# Recognizing a histidine triad nucleotide-binding protein with a helical minibinder

The binder covered a patch of strands, loops and the end of a helix on a histidine triad nucleotide-binding protein from Spirochaetaceae. This surface mixed hydrophobic side chains with polar and charged groups, and the 67-residue minibinder met it with two helices.

Target sequence: MSIFEKILRKEIPANIIYEDDYAIAFPDIAPQAPIHILVVPKHPAKNFSDTAQWSPEARAGYMQSINQVIAQLNLTDGYRLVFNTGEDGGQTVDYLHLHILAGKAMSWPPFPL

Starting binder sequence: SKKIEEYKKQLEILNKFIAVQQEKMKKAKGDPPAEDKIAKVLNFLYGAQGQVFNELKAEEEAEAAAQ

Here is the predicted structure of the unmutated complex.
């Protein structure tokens, strides 16, 4: 059982700033930007590819949850959305989560050289 | 330095986000569920502000010590 599943079950605390039927959102404990929020779906998935097996309603619900978090934070200066998948993609937790990064300029390429 | 300038820009952006939420809080007065939601976002933003401020001060001290 991943740490995010424990947070979803309320078994360990997180500073939840947004919750609806499809997702919860809370700050990353090791932030990589001044605003670094994780958006974790309530419908199970290991990674983004697994969402292909979700119902259309579950996919639409999660997408709407993401948009509501962005709106609540009023990220008008821009932001970056990241799903990490697999080892080379930097995934370290085996439960789907979106990184919302904001509050600083986001360089391109999107990784250190 | 470039790092100091970047941290200052990050604080400027965070201060703008904080101001937006403070205005939302004024409009939410007397609505406890709305106040709670905004408070959670403000608490997060104040924490982020403090962290960036501390990093700015550490970088300024490091540059001063290198002189």
């Amino acid at each position: 059982m991943s740490i995010f599943e424990k947070i979803l079950r309320k078994e360990i605390p997180a500073n939840i700033i947004y919750e609806d039927d499809y997702a919860i959102a809370f700050p990353d404990i090791a932030p990589q930007a001044p605003i670094h929020i994780l958006v974790v779906p309530k419908h199970p998935a290991k990674n983004f590819s697994d969402t292909a097996q979700w119902s259309p309603e579950a996919r639409a619900g999660y997408m709407q949850s993401i948009n509501q978090v962005i709106a609540q934070l009023n990220l008008t200066d821009g932001y970056r959305l990241v799903f990490n998948t697999g080892e080379d993609g930097g995934q370290t937790v085996d439960y789907l989560h979106l990184h919302i990064l904001a509050g600083k300029a986001m360089s391109w390429p999107p990784f250190p050289l | 330095s470039k790092k100091i300038e970047e941290y200052k820009k990050q604080l400027e952006i965070l201060n703008k986000f904080i101001a937006v939420q403070q205005e939302k809080m004024k409009k939410a007065k007397g609505d406890p569920p709305a106040e709670d939601k905004i408070a959670k976002v403000l608490n997060f933003l104040y924490g982020a502000q403090g962290q960036v401020f501390n990093e700015l001060k550490a970088e300024e001290e490091a540059e001063a010590a290198a002189q």

All structures and effects on binding described here were computed, and none was tested by experiment. Each design was built from the best one so far, called the current lead, and compared with it.

## 1. Val41 to Ile

Val41, in the binder's second helix, packed against target Gln72. Its mutation to Ile was predicted to stabilize the complex, and this design became the current lead. Ile41 kept the same partner, and its extra carbon probably filled the space better.

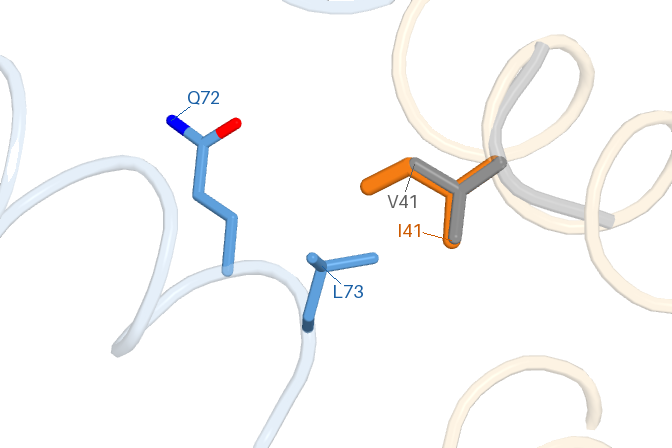
Val41 to Ile near target Gln72 and Leu73, with the old side chain gray, the new one orange and target residues blue. Only one of the repeated predictions is pictured each time, with dashes for its possible hydrogen bonds; the text goes by what most predictions agree on, which may be fewer bonds.

## 2. Ile41 to Asn

Binder Ile41, resting on target Gln72, was changed to Asn. The result was a far poorer predicted binder, with no reliable placement on the target. Although its partner was polar, this position seemed to need a nonpolar surface.

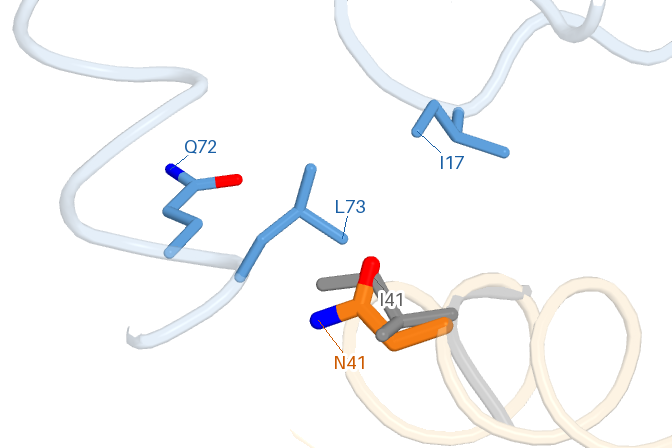
Ile41 to Asn, overlaid on the lead's pose, near target Ile17, Gln72 and Leu73.

## 3. Ile13 to Trp and Ala48 to Met

Ile13, in the binder's first helix, lay against target Gly103, while Ala48, in the second, grazed target Pro34. Mutating them to Trp and Met was predicted to be very harmful, leaving the binding arrangement uncertain. Either larger side chain could have crowded the interface.

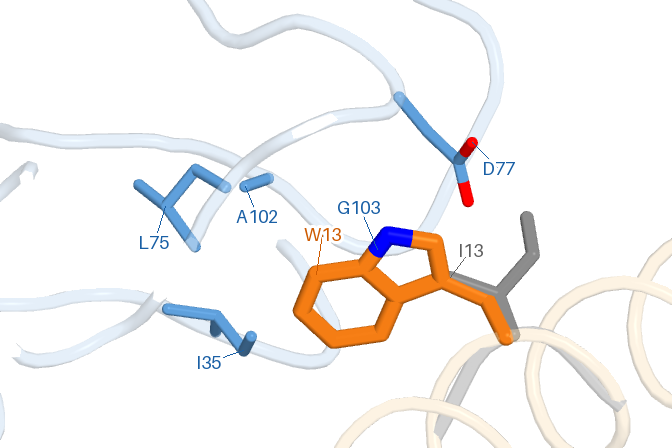
Ile13 to Trp, overlaid on the lead's pose, near target Ile35, Leu75, Asp77, Ala102 and Gly103.

## 4. Gln51 to Tyr

Binder Gln51, in the second helix, only brushed target Pro31. With Tyr there, the design underperformed in silico. The ring found no lasting partner, though binder Ile41 gained contact with target Leu73. These contacts did not explain the loss.

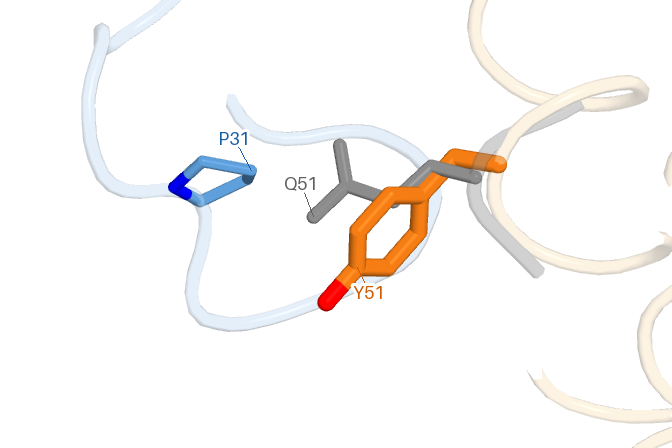
Gln51 to Tyr near target Pro31.

## 5. Lys16 to Val

Binder Lys16 formed a salt bridge from the first helix to target Asp77. Substituting Val was predicted to destabilize the complex severely, and no dependable pose emerged. Short and uncharged, Val could not pair with the carboxylate, which probably accounted for the loss.

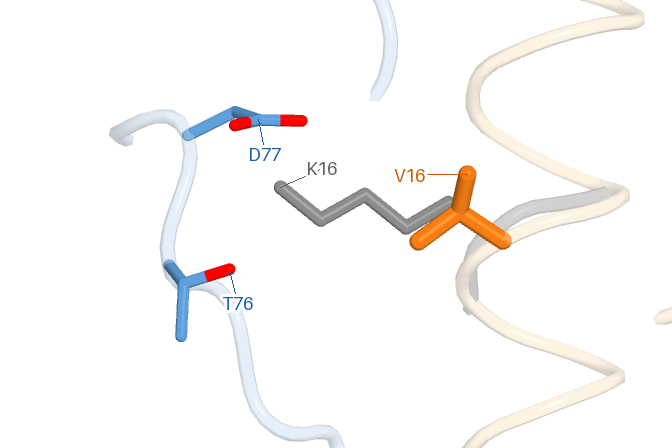
Lys16 to Val, overlaid on the lead's pose, near target Thr76 and Asp77.

## 6. Leu45 to Ala

Leu45, in the binder's second helix, packed on target Ile35. Trimming it to Ala gave a much poorer predicted binder whose position was unresolved. A methyl group was presumably too short to cover this hydrophobic strand residue.

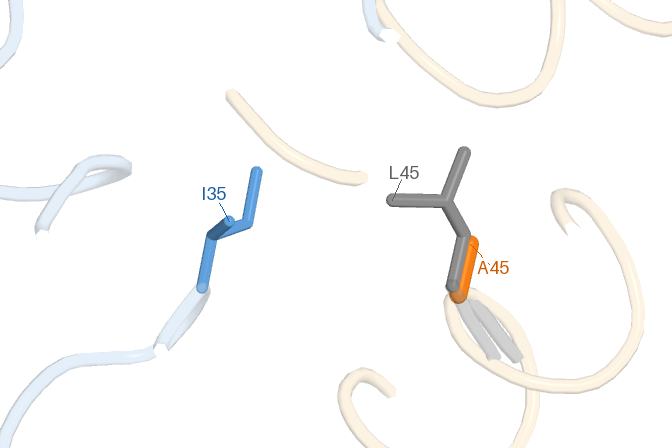
Leu45 to Ala, overlaid on the lead's pose, near target Ile35.

## 7. Ile13 to Trp and Gln21 to His

This design put Trp at binder Ile13, which touched target Gly103, and His at binder Gln21, which hydrogen-bonded to target Asn74 and the Gln72 backbone. It underperformed badly in silico and lacked a convincing pose. The bulk of Trp, lost hydrogen bonds or both may have been responsible.

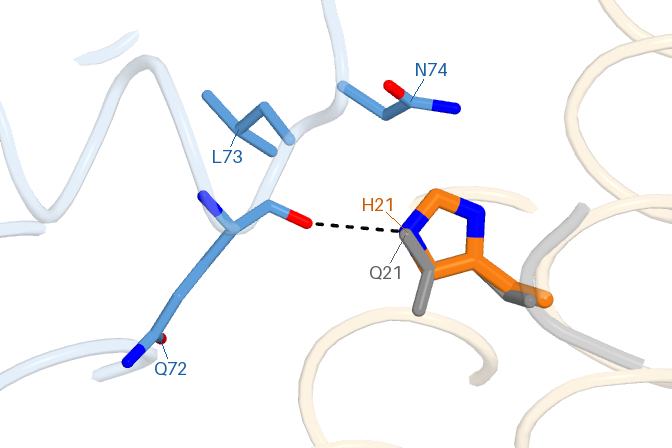
Gln21 to His near target Gln72, Leu73 and Asn74.

## 8. Ile41 to Thr and Ala48 to Trp

Binder Ile41, packed on target Gln72, became Thr, and binder Ala48, at the edge of target Pro34, became Trp. Together they were predicted to be highly harmful, and the binder could not be placed reliably. Thr reduced the nonpolar surface and Trp may have lacked room, but their effects were inseparable.

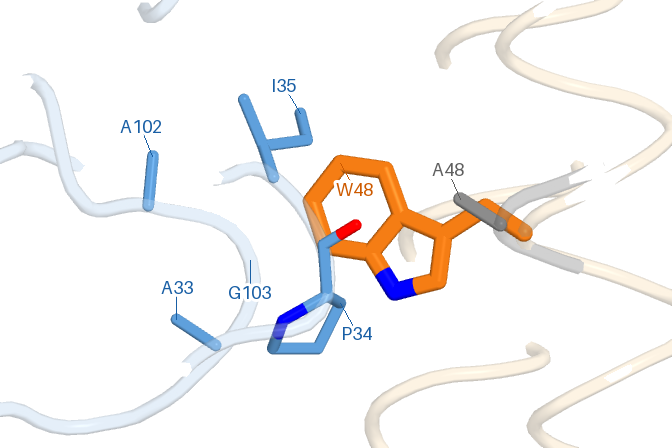
Ala48 to Trp, overlaid on the lead's pose, near target Ala33, Pro34, Ile35, Ala102 and Gly103.

## 9. Ile13 to Asn

Binder Ile13, against target Gly103, was mutated to Asn. The change was predicted to be harmless but brought no clear gain, so the current lead stayed. Asn13 still packed on Gly103 and also hydrogen-bonded to its backbone, while binder Leu14 lost contact with target Ile35. The gain and loss may have canceled.

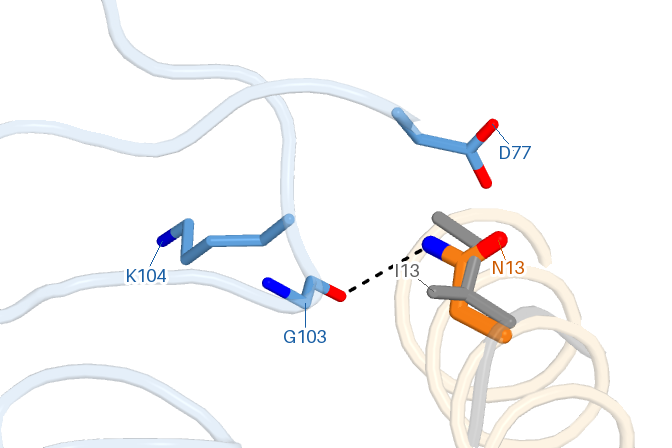
Ile13 to Asn near target Asp77, Gly103 and Lys104.

## 10. Lys37 to Leu and Phe44 to Gln

In the binder's second helix, Lys37 skimmed target Gln72, and Phe44 packed on target Pro27, Ile35 and Ile37. Changing them to Leu and Gln, respectively, was predicted to destabilize the complex greatly, with no trustworthy pose. Removing an aromatic ring from a hydrophobic patch was the likelier cause, though neither mutation was tried alone.

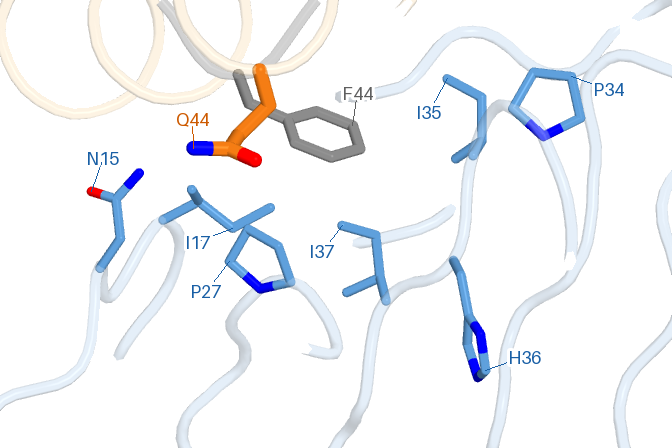
Phe44 to Gln near target Asn15, Ile17, Pro27, Pro34, Ile35, His36 and Ile37.

## 11. Lys40 to Val and Ala48 to Pro

Binder Lys40, lightly touching target Ile16 and Ile17, became Val, while binder Ala48, beside target Pro34, became Pro. This design was a far poorer predicted binder, without a well-defined placement. Proline lacks a backbone amide hydrogen and may have distorted the second helix, although Val could also have contributed.

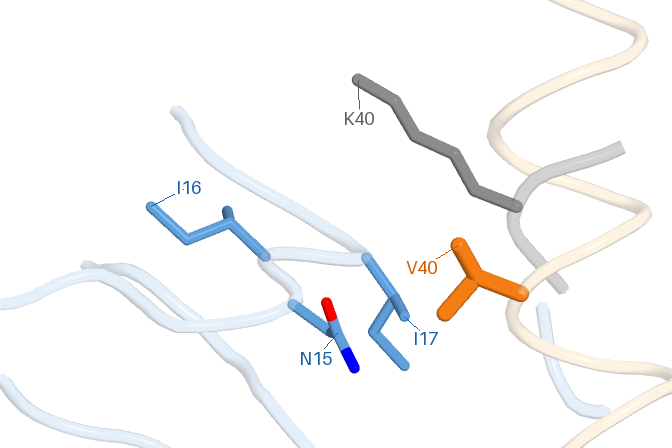
Lys40 to Val near target Asn15, Ile16 and Ile17.

## 12. Gln10 to Asn

Gln10, in the binder's first helix, packed on target Pro34 and Lys104. Shortening it to Asn was predicted to be harmful. Both contacts remained, so they offered no clear explanation.

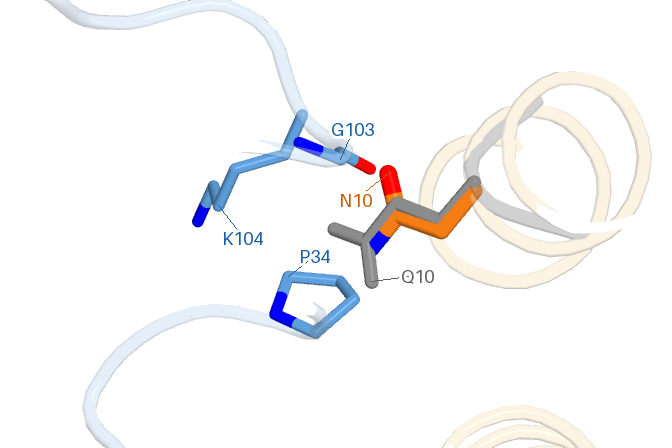
Gln10 to Asn near target Pro34, Gly103 and Lys104.

## 13. Gln21 to Tyr and Leu45 to Trp

Tyr replaced binder Gln21, the hydrogen-bond partner of target Asn74 and the Gln72 backbone, and Trp replaced binder Leu45, which covered target Ile35. The design underperformed by a wide margin in silico, and its pose was uncertain. Either ring may have been too large for a closely fitted site.

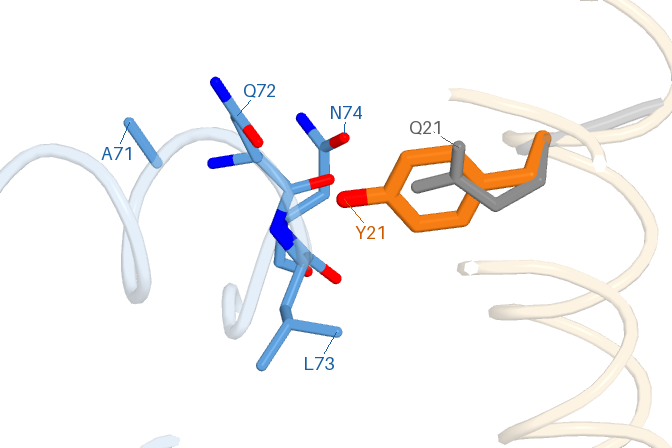
Gln21 to Tyr, overlaid on the lead's pose, near target Ala71, Gln72, Leu73 and Asn74.

## 14. Ala48 to Met

Binder Ala48, in marginal contact with target Pro34, was mutated to Met on its own. This was predicted to destabilize the complex sharply, leaving no credible pose. Met48 alone could therefore have explained design 3. Alanine's light contact probably reflected a tight space with little room to grow.

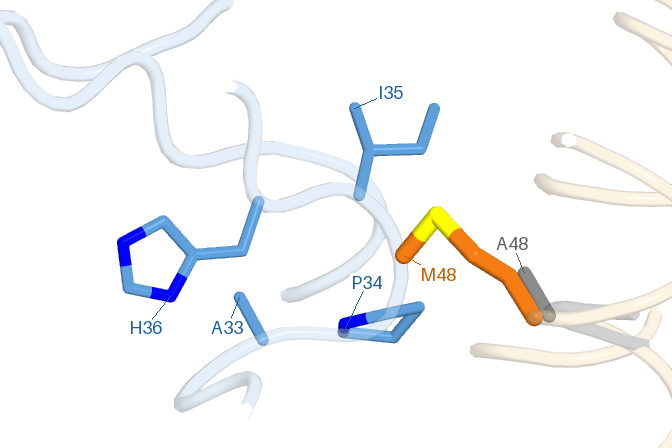
Ala48 to Met, overlaid on the lead's pose, near target Ala33, Pro34, Ile35 and His36.

## 15. Lys37 to Gln

Binder Lys37, which made only glancing contact with target Gln72, became Gln. The design outperformed the current lead in silico and replaced it. Gln37 packed on target Gln72 and hydrogen-bonded to both that residue and the backbone of target Ile17. An amide can donate and accept hydrogen bonds, which likely let it bridge these partners.

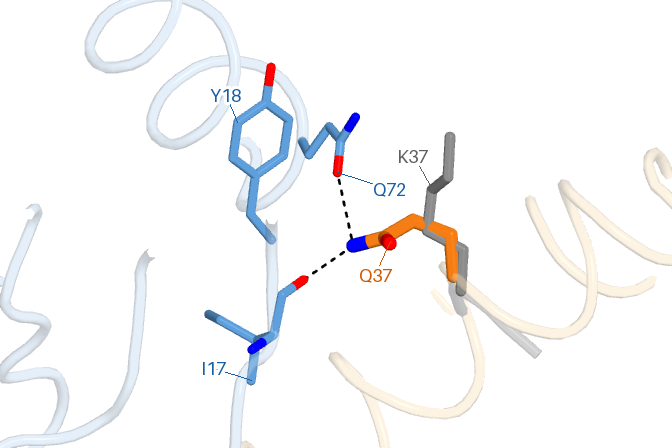
Lys37 to Gln near target Ile17, Tyr18 and Gln72.

## 16. Gln10 to Asn and Phe17 to Ile

In the binder's first helix, Gln10, against target Pro34 and Lys104, became Asn, and Phe17, against target Ile35 and Leu75, became Ile. The pair was predicted to be helpful and was carried forward.

Asn10 kept the same partners, while binder Ile17 only grazed target Ile35, Leu73, Asn74 and Leu75. Target Lys104 gained a salt bridge with binder Glu6 and packing from binder Ile13, suggesting that the helix had settled differently. Asn10 alone had been unfavorable in an earlier lead, but Ile17 was never isolated, so the credit belonged to the combination.

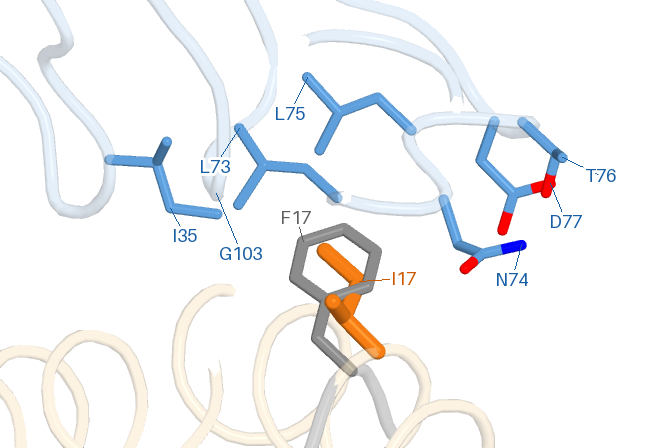
Phe17 to Ile near target Ile35, Leu73, Asn74, Leu75, Thr76, Asp77 and Gly103.

## 17. Lys40 to His

Binder Lys40, in loose contact with target Ile16 and Ile17, was mutated to His. This gave a poorer predicted binder and was not kept. Yet His40 packed on target Ile17 and hydrogen-bonded to target Asn15 and the Ile16 backbone. The added contacts left the decline unexplained.

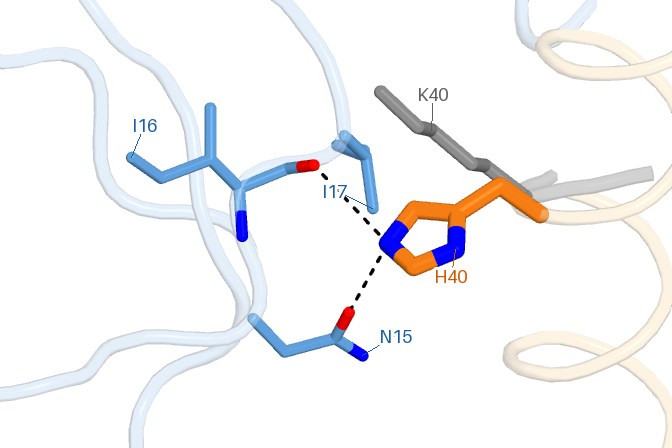
Lys40 to His near target Asn15, Ile16 and Ile17.

## The final design and what the target favored

Design 16 was the best overall, combining Gln10 to Asn, Phe17 to Ile, Lys37 to Gln and Val41 to Ile. It was a far better predicted binder than the starting design, with a confidently modeled interface.

Final binder sequence: SKKIEEYKKNLEILNKIIAVQQEKMKKAKGDPPAEDQIAKILNFLYGAQGQVFNELKAEEEAEAAAQ

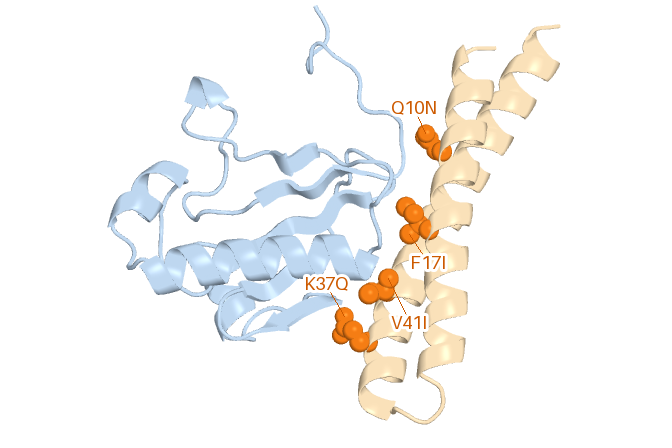
The final complex, with the target pale blue, the binder pale orange and side chains that differ from the start as orange spheres.

The predictions favored a hydrophobic center, with binder Leu14, Phe44, Leu45 and Val52 covering the patch formed by target Pro27, Pro34, Ile35 and Ile37. Binder position 41 did best with Ile against target Gln72, position 48 with a small Ala, and positions 10 and 17 with Asn and Ile together.

Around this center, they favored matched polar groups. Binder Lys16 and Glu6 paired with target Asp77 and Lys104, binder Gln21 and Lys24 hydrogen-bonded to target Asn74 and the Gln72 backbone, and binder Gln37 linked target Gln72 to the Ile17 backbone.

The predictions argued against Val at binder position 16, Asn at 41, Ala at 45 and Met at 48, and less strongly against His at 40 and Tyr at 51. Large rings at 13, 21, 45 or 48, Gln at 44 and Pro at 48 were also suspect, though tested only in pairs. Extra hydrogen bonds alone did not guarantee better predicted binding.